User: The target is an Hsp20/alpha crystallin family protein from unclassified Halobacteriales: MTDGGAEAVDVHEYDDEIRVVADVPGTSRDRIDVRCDGRAVAIRADRDGPPFVARVDLPAYVDDGSGELQFNNGVLEVTFDRDTDPANIGFH

The starting binder is an antibody Fv: VH: EVQLVESGGGLIQPGGSLRLSCAASGLTITDGSMSWVRQAPGKGLEWVSVIKHNGNTLYADSVKGRFTISRDNSKNTLYLQMNSLRAEDTAVYYCARHLVYIDSWGQGTLVTVSS VL: DIQMTQSPSSLSASVGDRVTITCQASQDIRFYLNWYQQKPGKAPKLLIYDADVLHTGVPSRFSGSGSGTDFTFTISSLQPEDIATYYCQQDDSYPWTFGQGTRLEIK

This is the structural model for those sequences.
């Protein structure tokens, strides 16, 4: 299944941040990669056998550079600061 | 169905200007980043510019100062303003949606810069 | 800037053959390497991202491998519709750069 990590990924929305939580047993912090593109997060964790791969649409825009990653007991938690919706910024 | 449709290409003399448009449907251009990628006739692909979801822009050195990427979020449309065009700018210009990686391309619009 | 060197520049193969294309980055890009297929007169199409992950809807005969600086793209059994030019591309850092392309033809 191409999105086999979808059921293992939870997204929690708070006033000033978004948290992405995933169960990724059988790996280590240095084998986990998280990329963010404002409104989407891609997670890859290498492990024995197939890698964990998930892509998650976020309910709000986040600051790409604010991501903080914690990995404890097989649980990945990534926290992003909420960003201003680009549609509310005046562009000319 | 996701579609990216470029327009505005044509024949222009060196030193001239053109503005390319990329109309998007089936996706929202601010959900990720939008890029322009060009391909000279018979040549490979060259990244030109990106506008990130937050409005920040980056440019390839070869176009910096001459090209401006922008968007109109209400029209779901990406733009590339090309000034001071040179013969080496001759290419098919593609718009591309980047949601972490490029997952969608338009059909391209040809810009020919020739005397 | 990260230089992407792709080999071979062209190749001919028969239907059913196993085809291998390589891509080398001038510096460590971990697994931030994508493969695209471009048919004549068409836009590129994403096949593989993050070195070895098949994009949705891509046939299983396509695969990728590698990390760091050396990457491989494989078609396990060439089909007539696979005639195209193939590009690798790094998205580790801007400017994003592409390999020179490999033109694949049927004998």
């Amino acid at each position: 299944m191409t999105d086999g990590g979808a059921e293992a990924v939870d997204v929690h929305e708070y006033d000033d941040e978004i948290r992405v939580v995933a169960d990724v047993p059988g790996t280590s912090r240095d084998r986990i990669d998280v990329r963010c593109d404002g409104r989407a997060v891609a997670i890859r964790a290498d492990r024995d056998g197939p890698p964990f791969v998930a892509r998650v649409d976020l309910p709000a825009y986040v600051d790409d550079g604010s991501g903080e990653l914690q990995f404890n007991n097989g649980v990945l938690e990534v926290t992003f600061d909420r960003d201003t919706d680009p549609a509310n910024i005046g562009f000319h | 169905e996701v579609q990216l449709v470029e327009s505005g290409g044509g024949l222009i003399q060196p030193g001239g200007s053109l503005r390319l448009s990329c109309a998007a449907s089936g996706l929202t251009i601010t959900d990720g980043s939008m890029s322009w990628v060009r391909q000279a006739p018979g040549k490979g692909l060259e990244w030109v510019s990106v506008i990130k979801h937050n409005g920040n822009t980056l440019y390839a050195d070869s176009v910096k100062g001459r090209f401006t990427i922008s968007r109109d979020n209400s029209k779901n449309t990406l733009y590339l303003q090309m000034n001071s065009l040179r013969a080496e700018d001759t290419a098919v210009y593609y718009c591309a949606r980047h949601l972490v990686y490029i997952d969608s391309w338009g059909q391209g619009t040809l810009v020919t810069v020739s005397s | 800037d990260i230089q992407m060197t792709q080999s071979p520049s062209s190749l001919s193969a028969s239907v059913g053959d196993r085809v291998t294309i390589t891509c080398q980055a001038s510096q460590d890009i971990r697994f931030y390497l994508n493969w695209y297929q471009q048919k004549p007169g068409k836009a590129p199409k994403l096949l593989i991202y993050d070195a070895d992950v098949l994009h949705t809807g891509v046939p299983s005969r396509f695969s990728g491998s590698g990390s760091g600086t050396d990457f491989t793209f494989t078609i396990s059994s060439l089909q007539p519709e696979d005639i195209a030019t193939y590009y690798c591309q790094q998205d580790d850092s801007y400017p994003w750069t592409f390999g020179q392309g490999t033109r694949l033809e049927i004998k």

Where do they meet?

Reply: Mainly on target strands and loops, where D33, R35, D37, R44 and R55 surround A40 and A42. Binder residues carry HC (heavy chain) or LC (light chain), numbered sequentially along each; unprefixed residues are the target's. All structures and outcomes here are computed, with none measured experimentally.

User: What about HC H53L, V100Y and D103Y with LC D91Q?

Reply: HC H53 contacts G38 and D64, HC V100 meets R35, D37 and A42, HC D103 grazes R55, and LC D91 salt-bridges R35. The mutant is predicted to bind far worse, with no reliable pose to explain why. The start remains the parent, the best design so far.

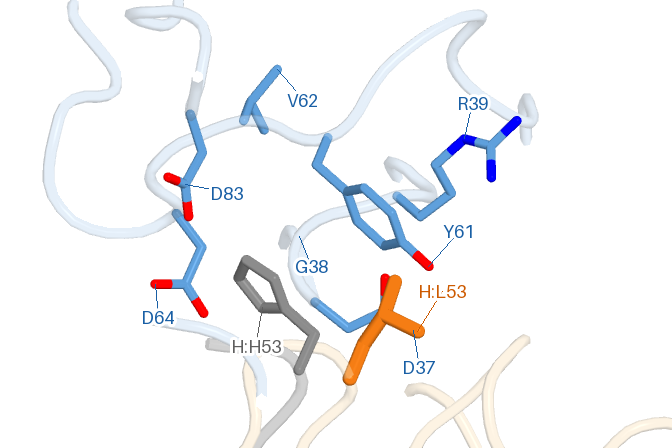
HC H53L near G38 and D64, with the old side chain gray, the new orange and target residues blue. In every panel, a dashed line is a polar contact in that particular model; only those that persist from model to model count as bonds in the text.

User: And HC T30D, S33W, L99Y and Y101F?

Reply: HC T30 touches P86, HC S33 hydrogen-bonds D37, HC L99 rests on A40 and R55, and HC Y101 brushes R35 and R55. Predicted to bind better, this becomes the parent. HC Y99 adds hydrogen bonds to D57 and R55, HC W33 covers D37 and D64, and HC F101 meets R35 and A42. Fuller aromatic packing may help, though no edit is isolated.

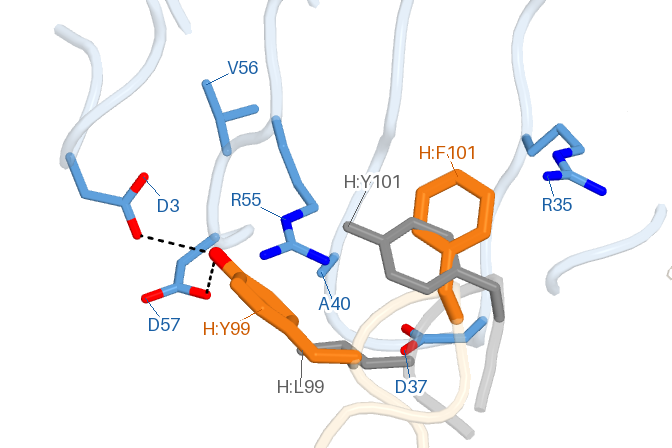
HC L99Y and Y101F with R35, A40, R55 and D57.

User: What do HC D31G and LC D92K and W96L do?

Reply: HC D31 salt-bridges R39 and hydrogen-bonds Y61; neither LC residue has a stable target contact. This mutant is predicted to bind better and is carried forward. HC G31 makes little contact, but HC D30 now bonds to Y61 and HC H53 to D64. The contacts don't clearly explain the gain.

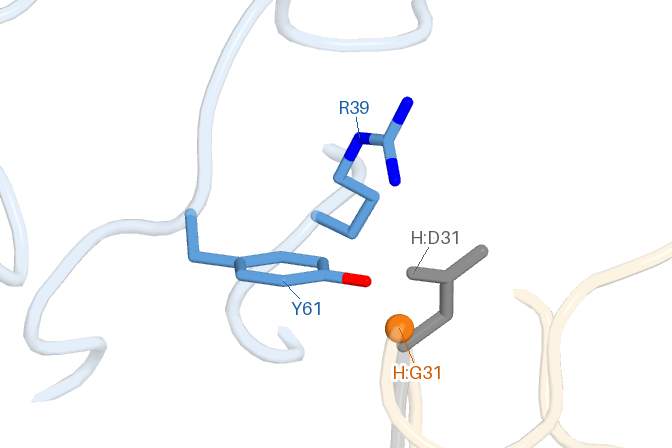
HC D31G beside R39 and Y61.

User: How about HC T28V, H98R and V100Y with LC L54R?

Reply: HC V100 nestles against R35, A40, V41 and A42; HC T28, HC H98 and LC L54 graze Y61, D37 and M1 respectively. Predicted binding is far worse. The pose moves, and although LC R54 pairs with D3, HC Y100 loses A40 and V41 while HC R98 approaches R35. Crowding and repulsion are plausible causes.

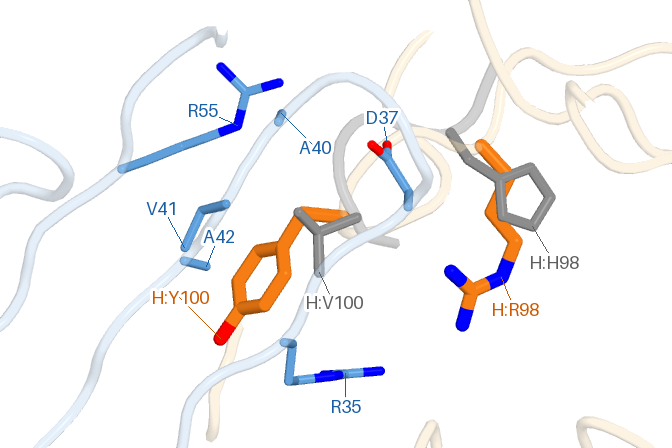
HC V100Y and H98R near R35, D37 and A42.

User: And HC D30T, Y99H, F101Y and D103P?

Reply: HC D30 bonds to Y61, HC Y99 to R55 and D57, HC F101 touches R55, and HC D103 salt-bridges it. The mutant is predicted to bind worse. In an altered pose, HC H99 moves to R35 and D37, and HC Y101 takes over the D57 bond. Lost bonds to D37 and the missing R55 bridge may outweigh that.

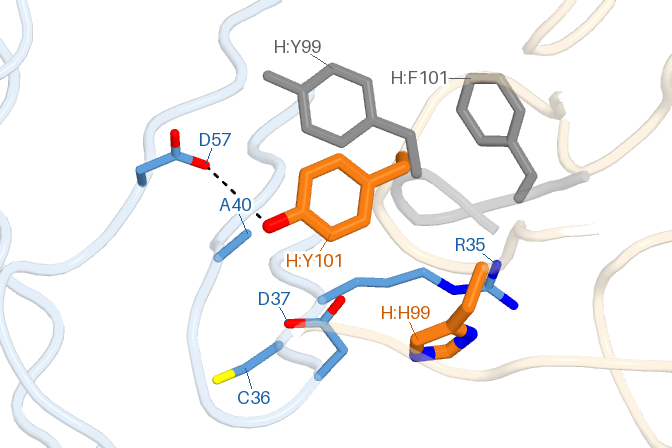
HC Y99H and F101Y near R35, D37 and D57, with the old binder overlaid on the new pose.

User: What about LC F31R and V53L?

Reply: LC F31 lies against D33 and R44, and LC V53 against target V53. The pair is predicted to bind better and joins the parent. With the pose adjusted, LC R31 salt-bridges D46 despite nearby R44, LC L53 reaches R44, and LC D50 pairs with it. The added charge pairing probably helps.

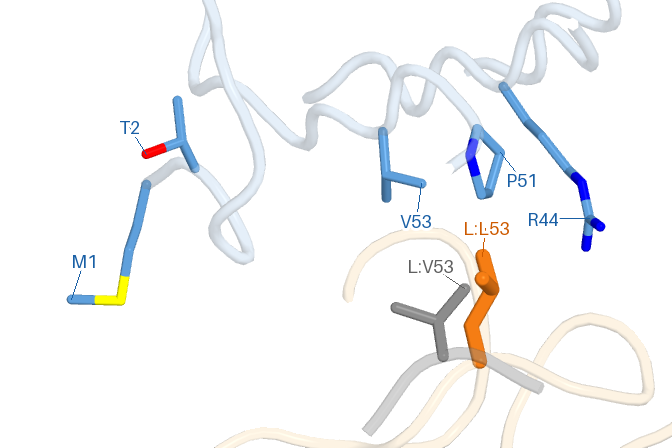
LC V53L with target R44, P51 and V53.

User: And HC Y99F with LC R31K?

Reply: HC Y99 hydrogen-bonds D57 and the M1 backbone; LC R31 pairs with D46. This is predicted to bind worse. Those links vanish while packing on A40, R55 and R44 persists, suggesting that the hydroxyl, arginine's reach, or both matter.

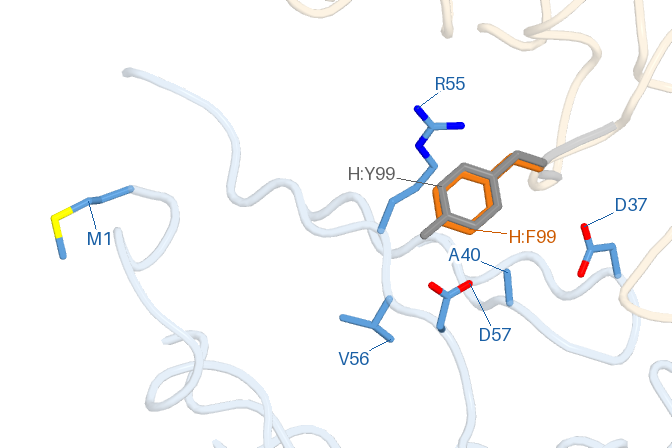
HC Y99F near M1, R55 and D57.

User: What of HC H98N, Y99T, V100S and D103A?

Reply: HC H98 skims D37, HC Y99 and HC V100 cover the A40 patch, and HC D103 pairs with R55. The mutant is predicted to bind far worse. No dependable pose emerges, so lost packing is only a guess.

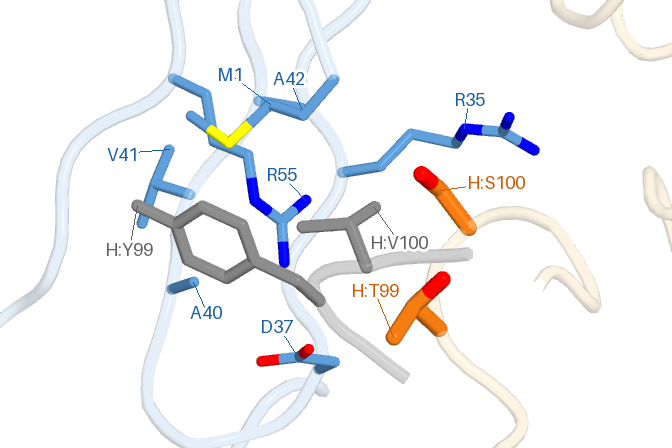
HC V100S and Y99T around A40, A42 and R55.

User: How do LC L53I and D91S fare?

Reply: LC L53 touches target R44 and V53, and LC D91 salt-bridges R35. Together the edits are predicted to bind far worse. LC I53 loses R44, while LC S91 still hydrogen-bonds R35 but cannot balance its charge, a likely cost.

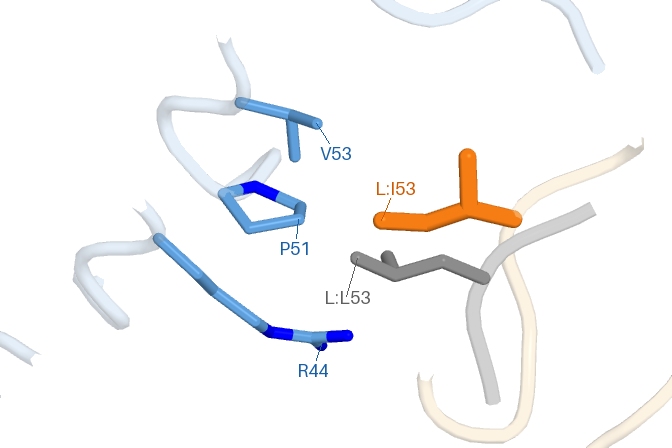
LC L53I beside target R44 and V53.

User: And LC R31F with LC D91S?

Reply: The old residues pair with D46 and R35 respectively. Binding is again predicted to be far worse. The binder shifts, LC F31 returns to D33 and R44, and LC S91 scarcely reaches R35. The shared edit points toward the lost R35 bridge, without isolating it.

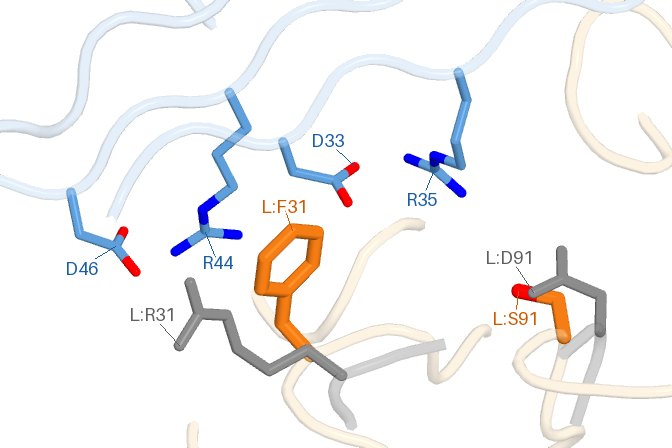
LC R31F and D91S with D33, R35, R44 and D46.

User: What about HC D30T and Y99A with LC L53V?

Reply: HC D30 grazes Y61, HC Y99 spans A40, R55 and D57, and LC L53 touches target R44 and V53. This mutant is predicted to bind far worse. HC T30 bonds to Y61, but HC A99 hardly reaches the target and LC V53 loses R44. Removing the ring probably costs most.

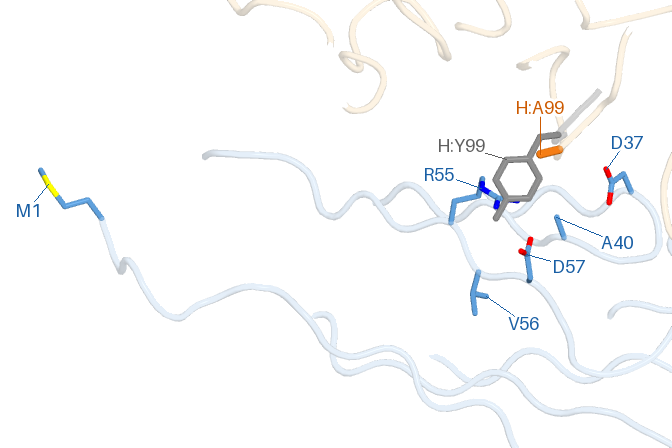
HC Y99A near A40, R55 and D57.

User: And HC G31Y and V100R with LC R31Y and D91T?

Reply: The HC G31 backbone bonds to R39, HC V100 sits between R35 and R55, and the LC residues pair with D46 and R35. It is predicted to bind far worse, without a trustworthy pose. An arginine placed between arginines may be repelled.

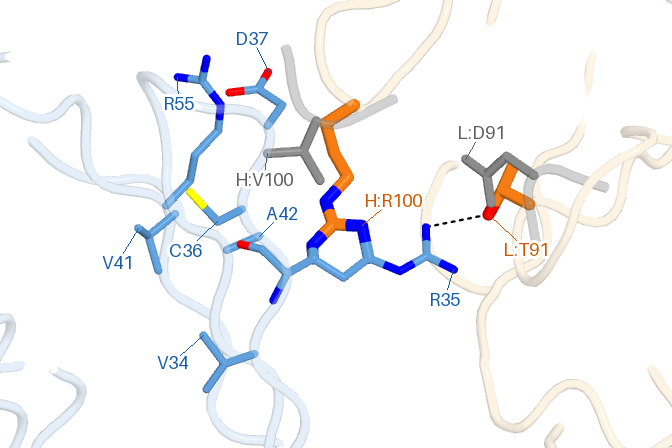
HC V100R and LC D91T near R35, D37 and R55.

User: What happens with LC R30F, Y49S, D50N and D52N?

Reply: LC R30 pairs with D33, LC Y49 bonds to D3, LC D50 pairs with R35 and R44, and LC D52 with R44. Predicted binding is far worse. LC F30 still touches D33 and LC N52 hydrogen-bonds R44, but neutral contacts apparently cannot replace the salt bridges.

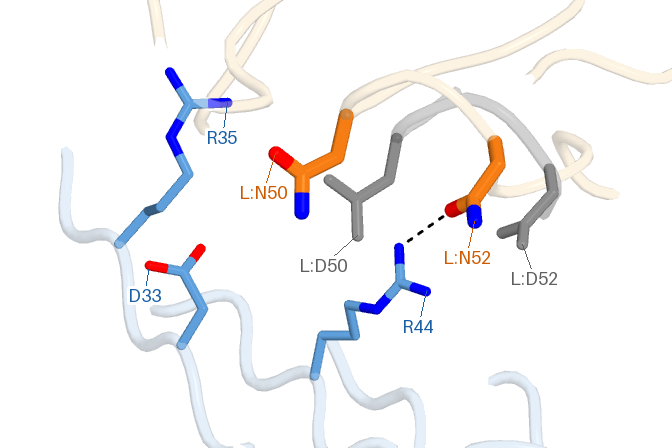
LC D50N and D52N with D33, R35 and R44.

User: And HC H98E and D103L with LC L53I and H55E?

Reply: HC H98 grazes D37, HC D103 salt-bridges R55, LC L53 touches target R44 and V53, and LC H55 brushes R55. The mutant is predicted to bind better and becomes the parent. The edited residues gain no contacts, but a shifted pose brings HC V100's backbone and HC I102 to R55, and HC F101 to R35. Extra negative charge may suit this arginine-rich surface.

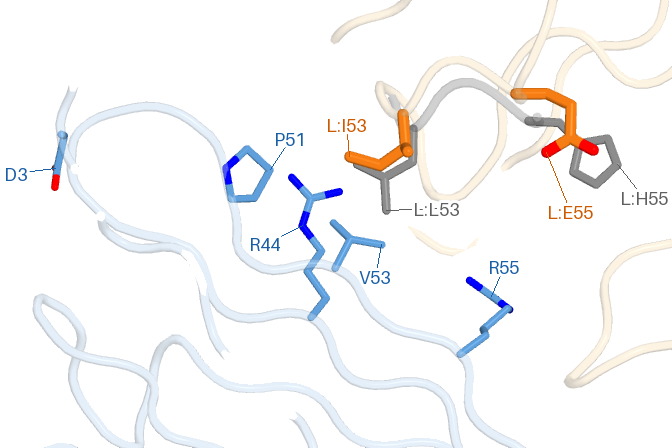
LC L53I and H55E near target R44, V53 and R55.

User: How about HC N54L and G55S with LC R30K and R31K?

Reply: HC N54 touches N88, HC G55 has no lasting contact, and the LC arginines pair with D33 and D46. It is predicted to bind about as well, so the parent stays. LC K30 keeps D33, while the N88 and D46 contacts go, suggesting that neither is essential here.

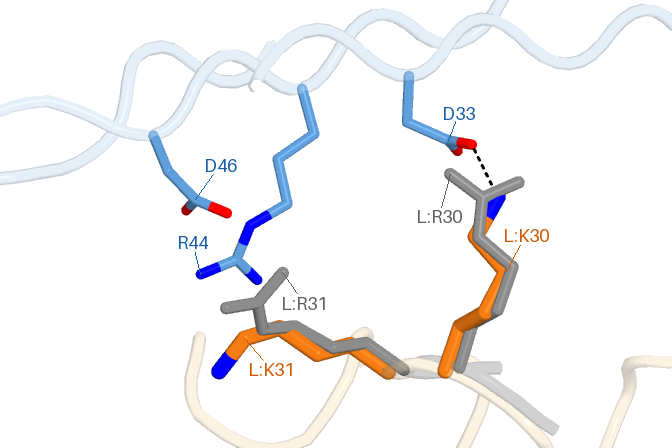
LC R31K and R30K with D33, R44 and D46.

User: And HC F101G with LC Y32K?

Reply: HC F101 lies against R35 and C36; LC Y32 contacts R35 and hydrogen-bonds D33. This pair is predicted to bind far worse. The pose is uncertain, but stripping rings from R35 and adding positive charge nearby could be responsible.

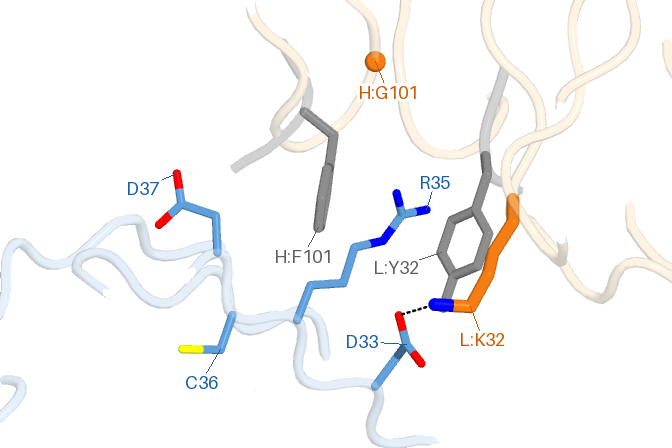
LC Y32K and HC F101G around D33, R35 and C36.

User: What about HC H53N with LC D91R?

Reply: HC H53 bonds to the D37 backbone and touches G38 and Y61; LC D91 salt-bridges R35. The mutant is predicted to bind far worse. HC N53 keeps only glancing contacts, and LC R91 sits close to R35, probably repelling it.

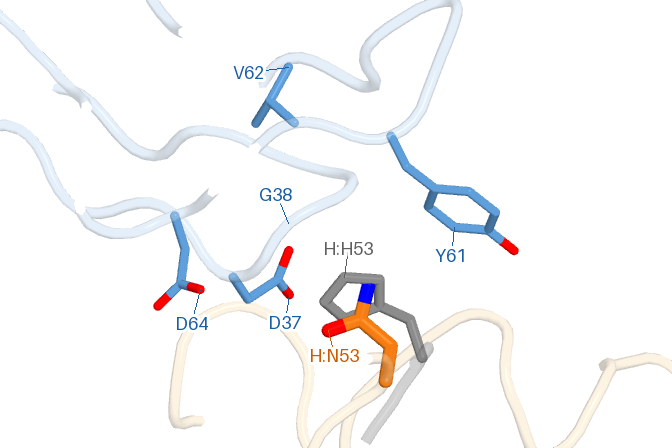
HC H53N near D37, G38 and Y61.

User: Which design comes out best, and what does this target want?

Reply: The parent that gained HC H98E and D103L with LC L53I and H55E, predicted to bind far better than the start: VH: EVQLVESGGGLIQPGGSLRLSCAASGLTIDGGWMSWVRQAPGKGLEWVSVIKHNGNTLYADSVKGRFTISRDNSKNTLYLQMNSLRAEDTAVYYCAREYVFILSWGQGTLVTVSS VL: DIQMTQSPSSLSASVGDRVTITCQASQDIRRYLNWYQQKPGKAPKLLIYDADILETGVPSRFSGSGSGTDFTFTISSLQPEDIATYYCQQDKSYPLTFGQGTRLEIK

It also retains HC T30D, D31G, S33W, L99Y and Y101F, and LC F31R, D92K and W96L.

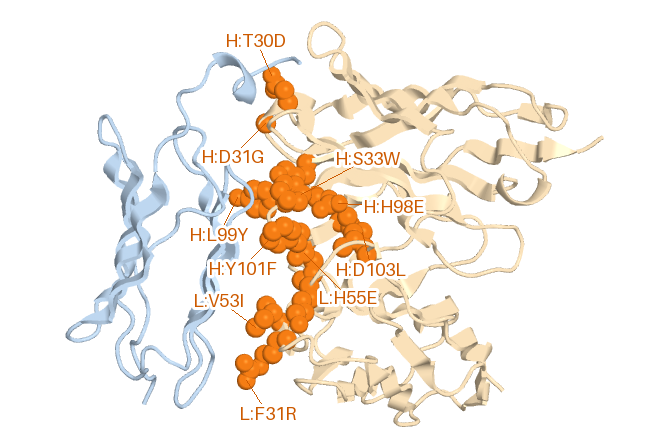
The final complex, target pale blue and binder pale orange, with side chains changed from the start as orange spheres.

The predictions favor a packed center: tyrosine at HC 99 reaching D57, compact valine at HC 100 over A40 and A42, and aromatics at HC 101 and LC 32 against R35, with HC W33 and HC H53 bonding to the D37 backbone. Around it they favor complementary charges: LC D91 for R35, LC D50 and LC D52 for the neighboring arginines, and arginine or lysine at LC 30 for D33.

They disfavor shrinking HC 99, putting bulky or polar residues at HC 100, neutralizing those aspartates, and adding positive charge beside R35. Because every mutant combines edits, each of these preferences remains an inference.